Design review of a minibinder against a galectin

The target was a galectin from a jawed vertebrate, possibly a single domain of the protein. The site consisted mostly of β-strands from near both ends of its chain, together with a few adjoining loop residues. All structures and binding effects described here were computed, and none has been tested by experiment.

Target sequence: MALRFEASYPEGLCPGWSVIVKGETSSNANMFEINFLCNAGDQIAFHFNPRFSDSRIVCNSFLSNRWGPEEVTDTFPLKEKEPFQIEIYSDPDYFHVSIDENKILQYKHRQKQLSAITKLQVVKDVRISSMEITKRGLY

Starting minibinder, 88 residues: PREHVYFLIFLHEKLPGVSIEKLLLENKPNEVVIKASAKSMLDPPEKVAEDVKKLVKEFAKRYGANVKLEKIEPKPGNIILAEFVLRE

Predicted complex (target, then binder):
Amino acid sequence: MALRFEASYPEGLCPGWSVIVKGETSSNANMFEINFLCNAGDQIAFHFNPRFSDSRIVCNSFLSNRWGPEEVTDTFPLKEKEPFQIEIYSDPDYFHVSIDENKILQYKHRQKQLSAITKLQVVKDVRISSMEITKRGLY
Amino acid sequence: PREHVYFLIFLHEKLPGVSIEKLLLENKPNEVVIKASAKSMLDPPEKVAEDVKKLVKEFAKRYGANVKLEKIEPKPGNIILAEFVLRE
């Protein structure tokens, strides 16, 4: 697995946190992932997976040793080799995702213990030009 | 693997009670610049600043890494400002 970024926040990275990823992909990119991970095991609270091969953004969670139902959006505003900005903001109910300042989806929390969401990873076919991680909200 | 990922993991593991409030990472052609604003929950910010200085040297030696501490400033309110540059 091609790890591009990882940071741990033991006091929690949800709610009230803003993550801004600036990056781009190569002309042959297949997919990349932004994952919000839990502090226990291999659990993924929020898996955000743009797939260039079929121009879909797939969101899911890996909890209780299994994947849940996929949430798919057909709005795919990313283009290979073009710079993009992805903003992921969390409130007590949802992750909110914007690409290039346009909101594209929201994802209702399946991991209900939000303080257990303690790690951010970016993996696979993406080149990160910058990362900004900031606590914006008080919850 | 890029050295800045391991560097952040290394610092996190060695700095208990330090909470990063803002992190900015810029990935440039020959270097990665990391700027952080952190809050010290356990130790005085001056002690954390000294620990960061030692940890940067330890990381550089242990992994053969070109990491430099460009800024380390303890501030009122248990705040620490830090800037790191990692070069190839």

In the starting model, the binder's first strand paired with the target's backbone along S129 to K135, while its first helix lay against the target's stretch from L3 to P10. Each mutant was made from, and compared with, the best design so far, called the baseline.

1. N27D replaced a binder asparagine that rested against target S129, paired with its backbone and hydrogen-bonded to the backbone of target I128. The mutant came out level in the prediction and was not kept. D27 preserved the contacts with S129 but lost the bond to I128, probably because aspartate lacks the amide's hydrogen donor. That bond seemed dispensable in this setting.

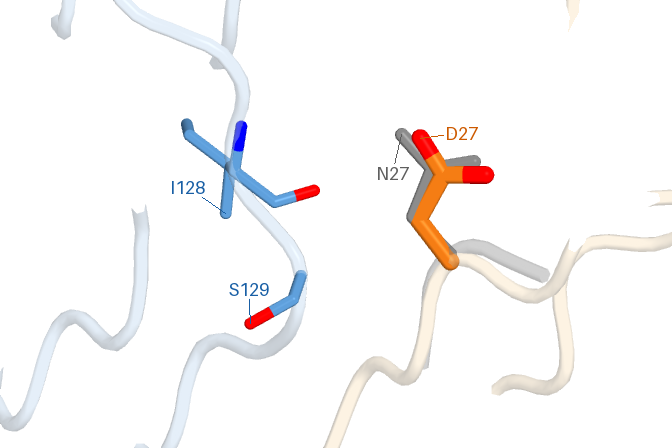
Close-up of N27D, with the old side chain in gray, the new one in orange and target residues I128 and S129 in blue. Here and below, any dashes link polar atoms that lie close in one sampled model; the text counts only contacts that most of the models share.

2. S19M lengthened a side chain on the binder's first strand that had only grazed target E11. The prediction put it about even with the baseline, so serine stayed. Methionine settled against target P10 and E11, but extra contact with this partly charged loop apparently offered little.

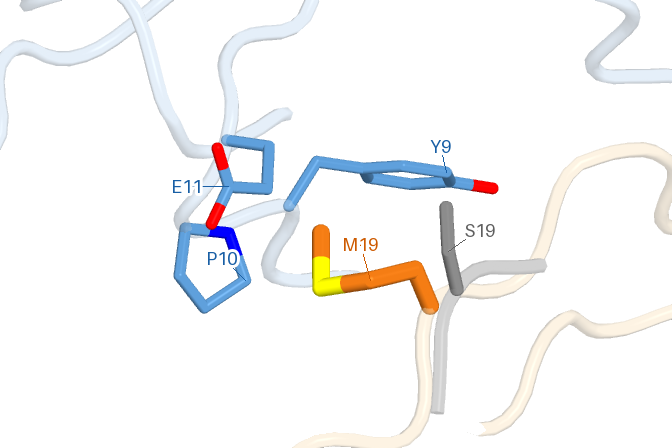
S19M beside target Y9, P10 and E11.

3. L23Q put a polar amide in the middle of the binder's first strand, where leucine had nestled against target F5 and I133 and shared a backbone hydrogen bond with I133. It came out far behind in the prediction and was dropped. The mutant could not be placed reliably on the target. Glutamine probably suited this hydrophobic patch poorly, since burying an amide without hydrogen-bond partners is costly.

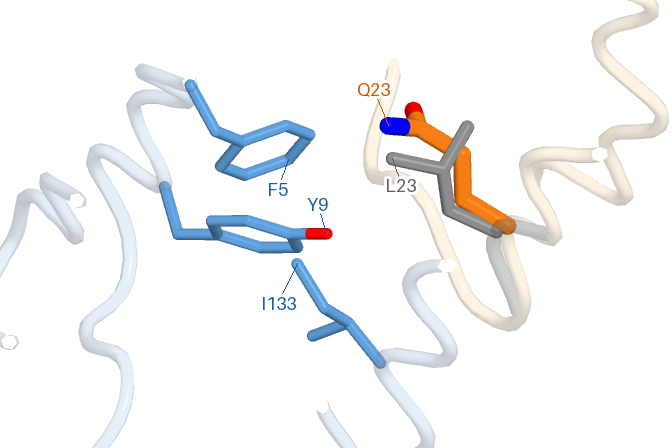
L23Q laid onto the baseline's pose, with target F5, Y9 and I133.

4. L24F enlarged the next binder residue, which had made only glancing contact with target M131 and E132. The predicted result was essentially unchanged, and the baseline stood. Phenylalanine brushed the same residues and target S130. Side chains alternate sides along a strand, so the ring likely pointed away from the hydrophobic patch and found little to bury against.

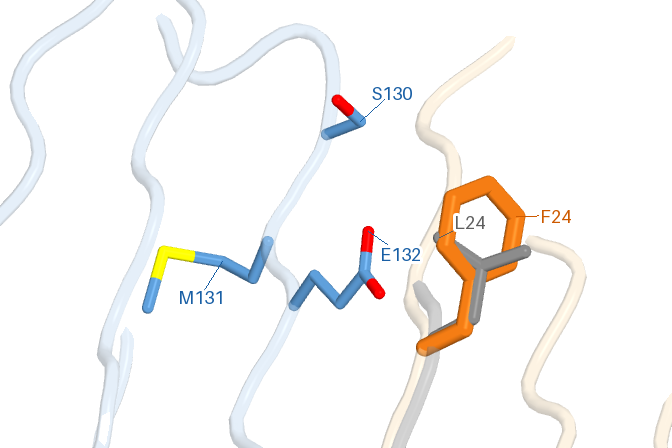
L24F near target S130, M131 and E132.

5. L23P introduced proline at the binder leucine that contacted target F5 and I133 and paired with the I133 backbone. This mutant fell far behind in the prediction and was discarded. No dependable bound arrangement emerged. Proline has no backbone NH and distorts β-strands, so it plausibly disrupted the pairing as well as removing leucine's hydrophobic reach.

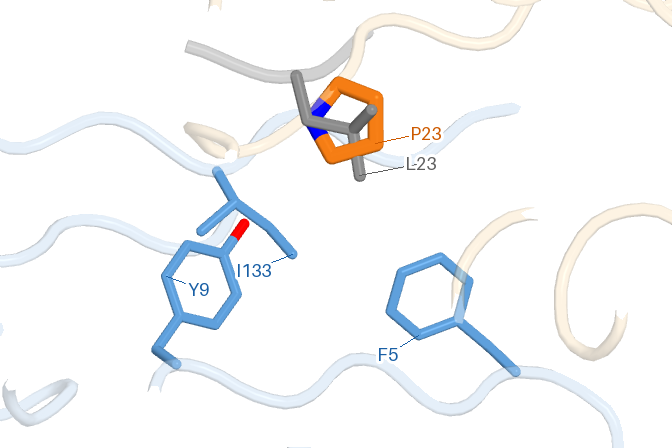
L23P superimposed on the baseline's pose, with target F5, Y9 and I133.

6. L25R placed a charge where a binder leucine had leaned on target F5 and hydrogen-bonded, backbone to backbone, with target M131. The prediction left it far behind, and leucine was retained. The binder's position became too uncertain for contacts to be assigned. A likely reason was the cost of stripping water from a long, charged side chain in a nonpolar spot.

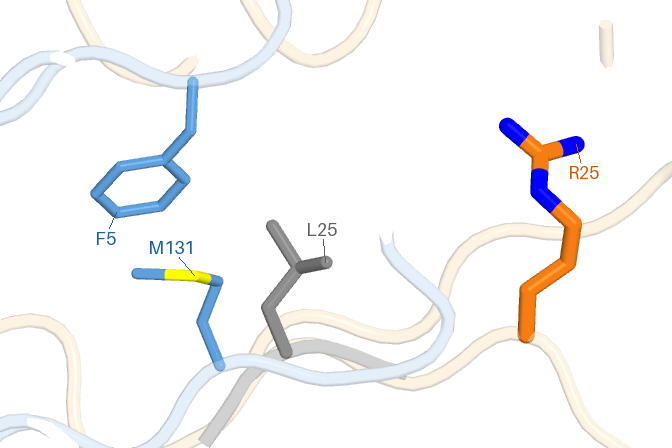
L25R laid onto the baseline's pose, with target F5 and M131.

7. L23F substituted an aromatic ring for the binder leucine lying against target F5 and I133. It came out behind in the prediction and was not adopted. F23 kept both contacts and the backbone bond to I133, but binder V5 lost touch with target L3. The bulkier ring may have nudged the helix, suggesting that shape mattered at position 23 along with hydrophobicity.

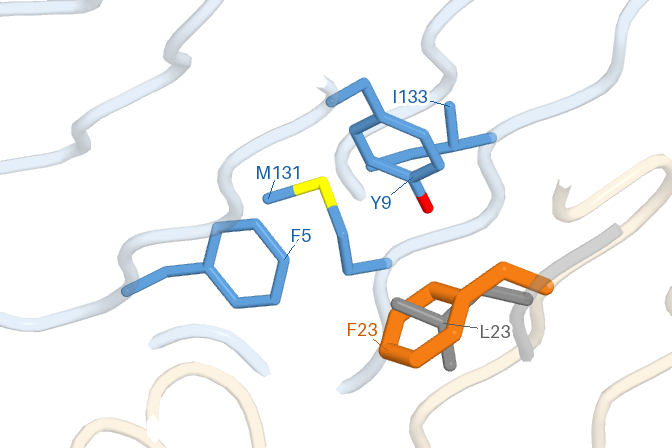
L23F among target F5, Y9, M131 and I133.

8. E26G removed a side chain from the binder's first strand, at a residue that had only skimmed target S129 and S130. In the prediction it landed far behind, leaving the baseline in place. The mutant had no trustworthy docked position, which the loss of such faint contacts did not explain. Glycine is flexible and a poor strand former, so it may have loosened the segment between binder L25 and N27, both of which paired with the target.

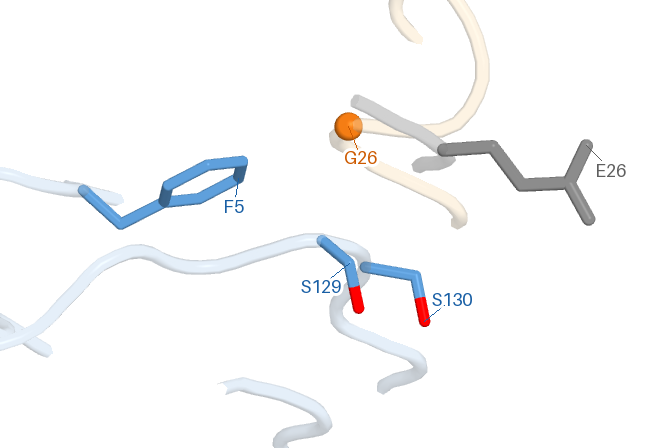
E26G with target F5, S129 and S130.

9. R2P altered the loop just before the binder's first helix, where arginine had made no lasting contact with the target. The mutant came out ahead in the prediction and became the baseline. P2 touched target L3 and R4 only lightly, too little to account for the gain. Proline may have steadied the start of the helix, or removing a positive charge near target R4 may have helped.

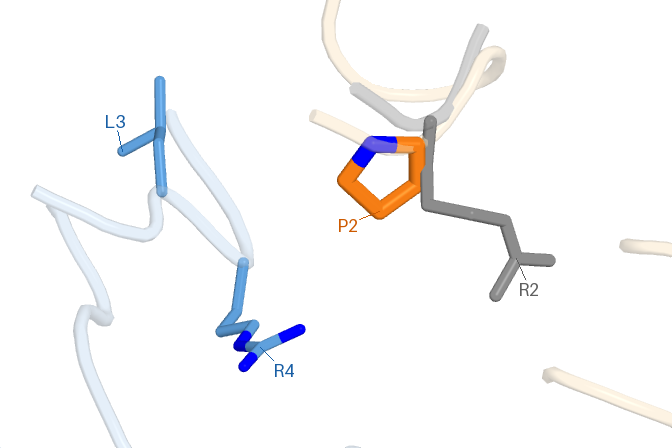
R2P beside target L3 and R4.

10. L25F enlarged the binder leucine that met target F5 and paired with the backbone of target M131. It finished behind the R2P baseline in the prediction and was set aside. The ring kept those interactions and also reached target I128 and S130, so broader contact did not mean a better fit. Together with L25R, this suggested a space better suited to a moderately sized aliphatic side chain.

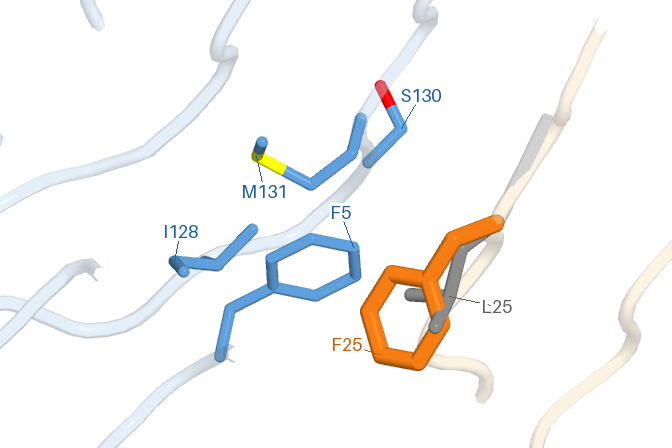
L25F with target F5, I128, S130 and M131.

11. K53R exchanged one basic residue for another in the binder's second helix, at a position with no sustained target contact. The prediction was about the same, and lysine remained. Arginine did not engage the target either, consistent with a conservative change outside the interface.

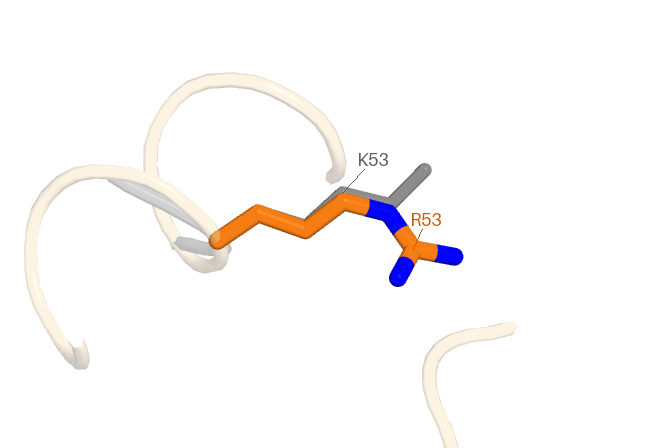
Close-up of K53R, with no target residue near enough to be drawn.

12. L81D put an acid on the binder's fourth strand, where leucine had not engaged the target. It came out level in the prediction and was not carried forward. D81 also stayed clear of the target, although the backbone hydrogen bond between binder E21 and target K135 disappeared. That end of the strand pairing appeared to tolerate some fraying.

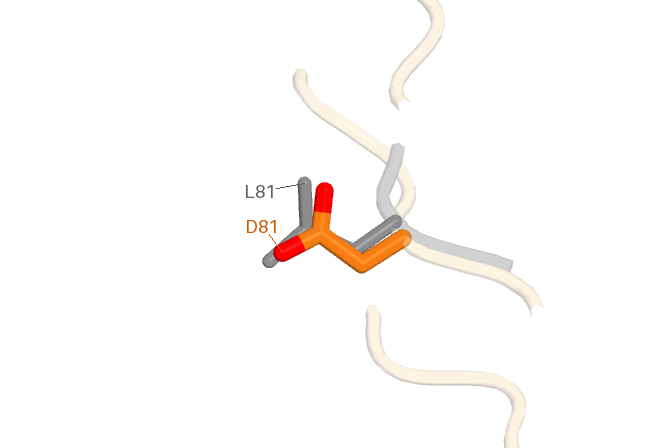
Close-up of L81D, with no target residue within drawing range.

13. L23R brought a positive charge to the binder position where leucine sat against target F5 and I133. The mutant trailed far behind in the prediction and was rejected. As with glutamine and proline, no reliable placement was found. Arginine's length and charge probably both conflicted with this hydrophobic patch.

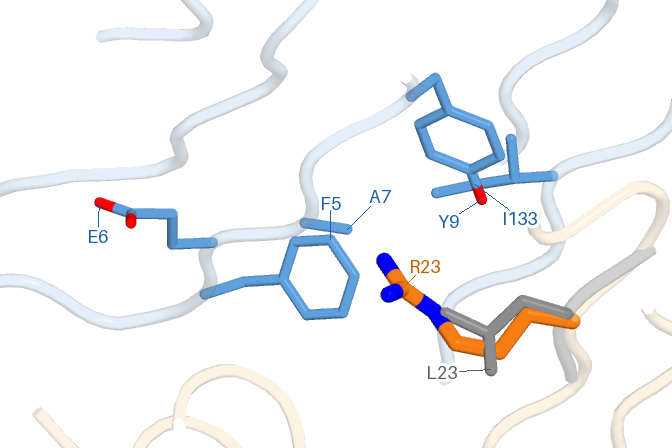
L23R overlaid on the baseline's pose, with target F5, E6, A7, Y9 and I133.

14. I9T put a smaller, more polar residue in the binder's first helix, where isoleucine had pressed against target E6. It came out far ahead in the prediction, and the baseline now carried both R2P and I9T. T9 itself made no persistent target contact, but the binder settled into a different position. Binder P2 now met target E6, while binder H4 lay against target F5 and hydrogen-bonded to the E6 backbone. In exchange, binder P1, H12 and L23 lost their contacts with target L3, S8 and F5, respectively. The benefit was probably indirect: removing a bulky nonpolar group beside an acidic residue may have let the helix seat itself better.

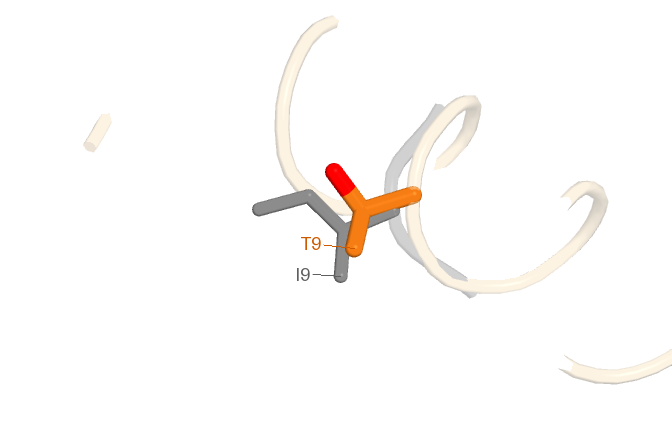
I9T with the previous binder laid onto the new pose, and no target residue close enough to be drawn.

15. H12F replaced a histidine in the binder's first helix that now lay along target Y9, P10 and E11 and hydrogen-bonded to E11. The prediction placed it far behind, so histidine was kept. F12 held no stable contact with the target, and the binder moved. The contacts of binder P2 and H4 with target F5 and E6 vanished, while binder P1, P2 and V5 met target L3, R4 and F5, respectively. Phenylalanine's side chain cannot reproduce the hydrogen bond to E11, which may have helped hold the helix in position.

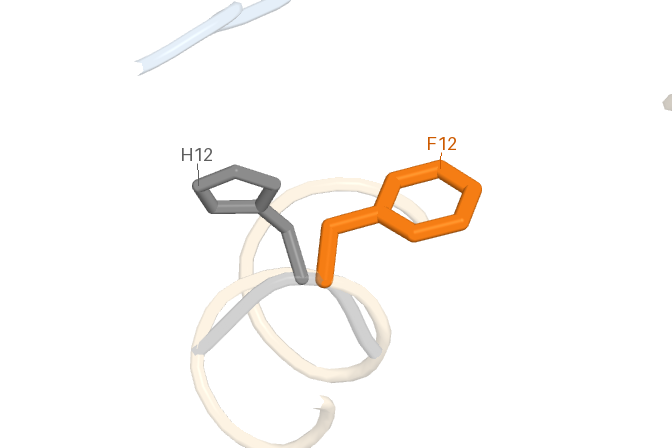
H12F with the baseline binder laid onto the mutant's pose, and no target residue near enough to be drawn.

16. L24Y introduced a phenol ring at a binder leucine that, in this baseline, rested against target E132. The mutant came out far behind in the prediction and was not retained. Y24 contacted target S130 instead. Binder P2 traded target E6 for L3, and binder H12 lost its contact with target Y9 and its bond to E11. L24F had been neutral on the starting design, so ring size alone was an unlikely explanation. Either the hydroxyl was unwelcome or the repositioned binder was less tolerant of a ring, and these mutants could not distinguish the two.

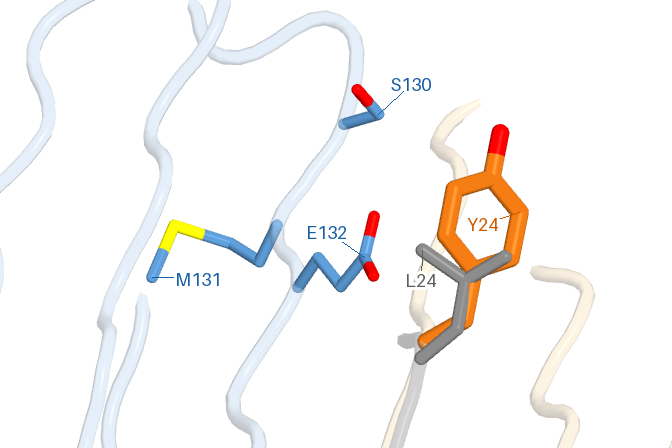
L24Y near target S130, M131 and E132.

17. E21R reversed the charge of a residue on the binder's first strand whose backbone hydrogen-bonded to that of target K135. It ended far behind in the prediction, and the baseline held. R21 lost that bond and sat close to the positive charge of K135. The binder's N-terminal contacts also rearranged as they had with H12F, with P2 and H4 releasing target F5 and E6. Because the same backbone bond had disappeared in L81D without evident cost, albeit on an earlier baseline, charge repulsion was the likelier cause.

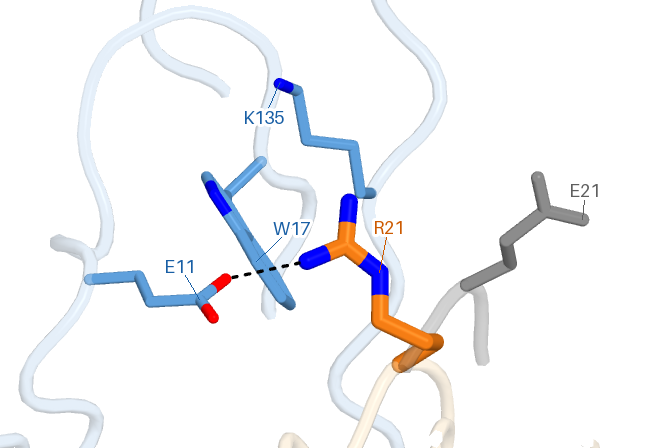
E21R with target E11, W17 and K135.

The best design overall was mutant 14, which carried R2P and I9T. It came out far ahead of the starting design in the prediction, and its interface was modeled with confidence.

Final sequence: PPEHVYFLTFLHEKLPGVSIEKLLLENKPNEVVIKASAKSMLDPPEKVAEDVKKLVKEFAKRYGANVKLEKIEPKPGNIILAEFVLRE

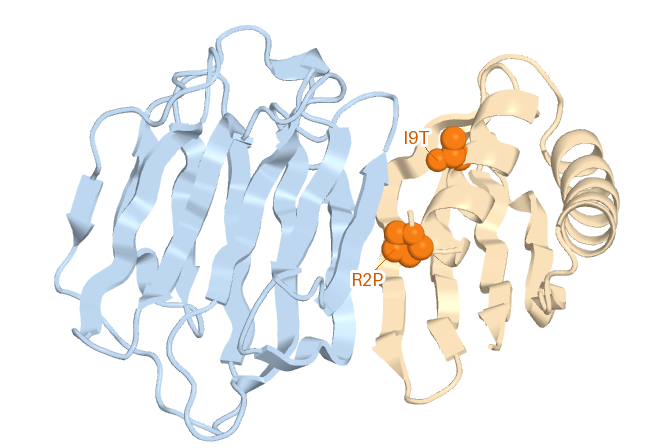
The whole final complex, with the target in pale blue, the binder in pale orange and the side chains changed by R2P and I9T as orange spheres.

Against this target, the predictions favored a binder strand that extended the galectin's sheet, with binder E21, L23, L25 and N27 pairing with the backbones of target K135, I133, M131 and S129. Leucine was the preferred side chain among those tried at binder position 23, against target I133, and at position 25, against target F5 and A7. Around this core, binder I20 contacted target Y9, binder V32 contacted target F5, and binder K22 formed a salt bridge with target E132, though none of these was mutated. Binder S19 added a hydrogen bond to target E11.

In and around the first helix, the predictions favored proline at binder position 2, the smaller threonine over isoleucine at 9, and a hydrogen-bonding histidine at 12 facing target E11, in an arrangement that brought binder H4 against target F5 and E6. They disfavored polar or charged replacements and aromatic bulk at the core leucines, proline or glycine within the pairing strand, and a positive charge facing target K135. In the final arrangement, phenylalanine at binder position 12 and tyrosine at 24 were also predicted to be costly.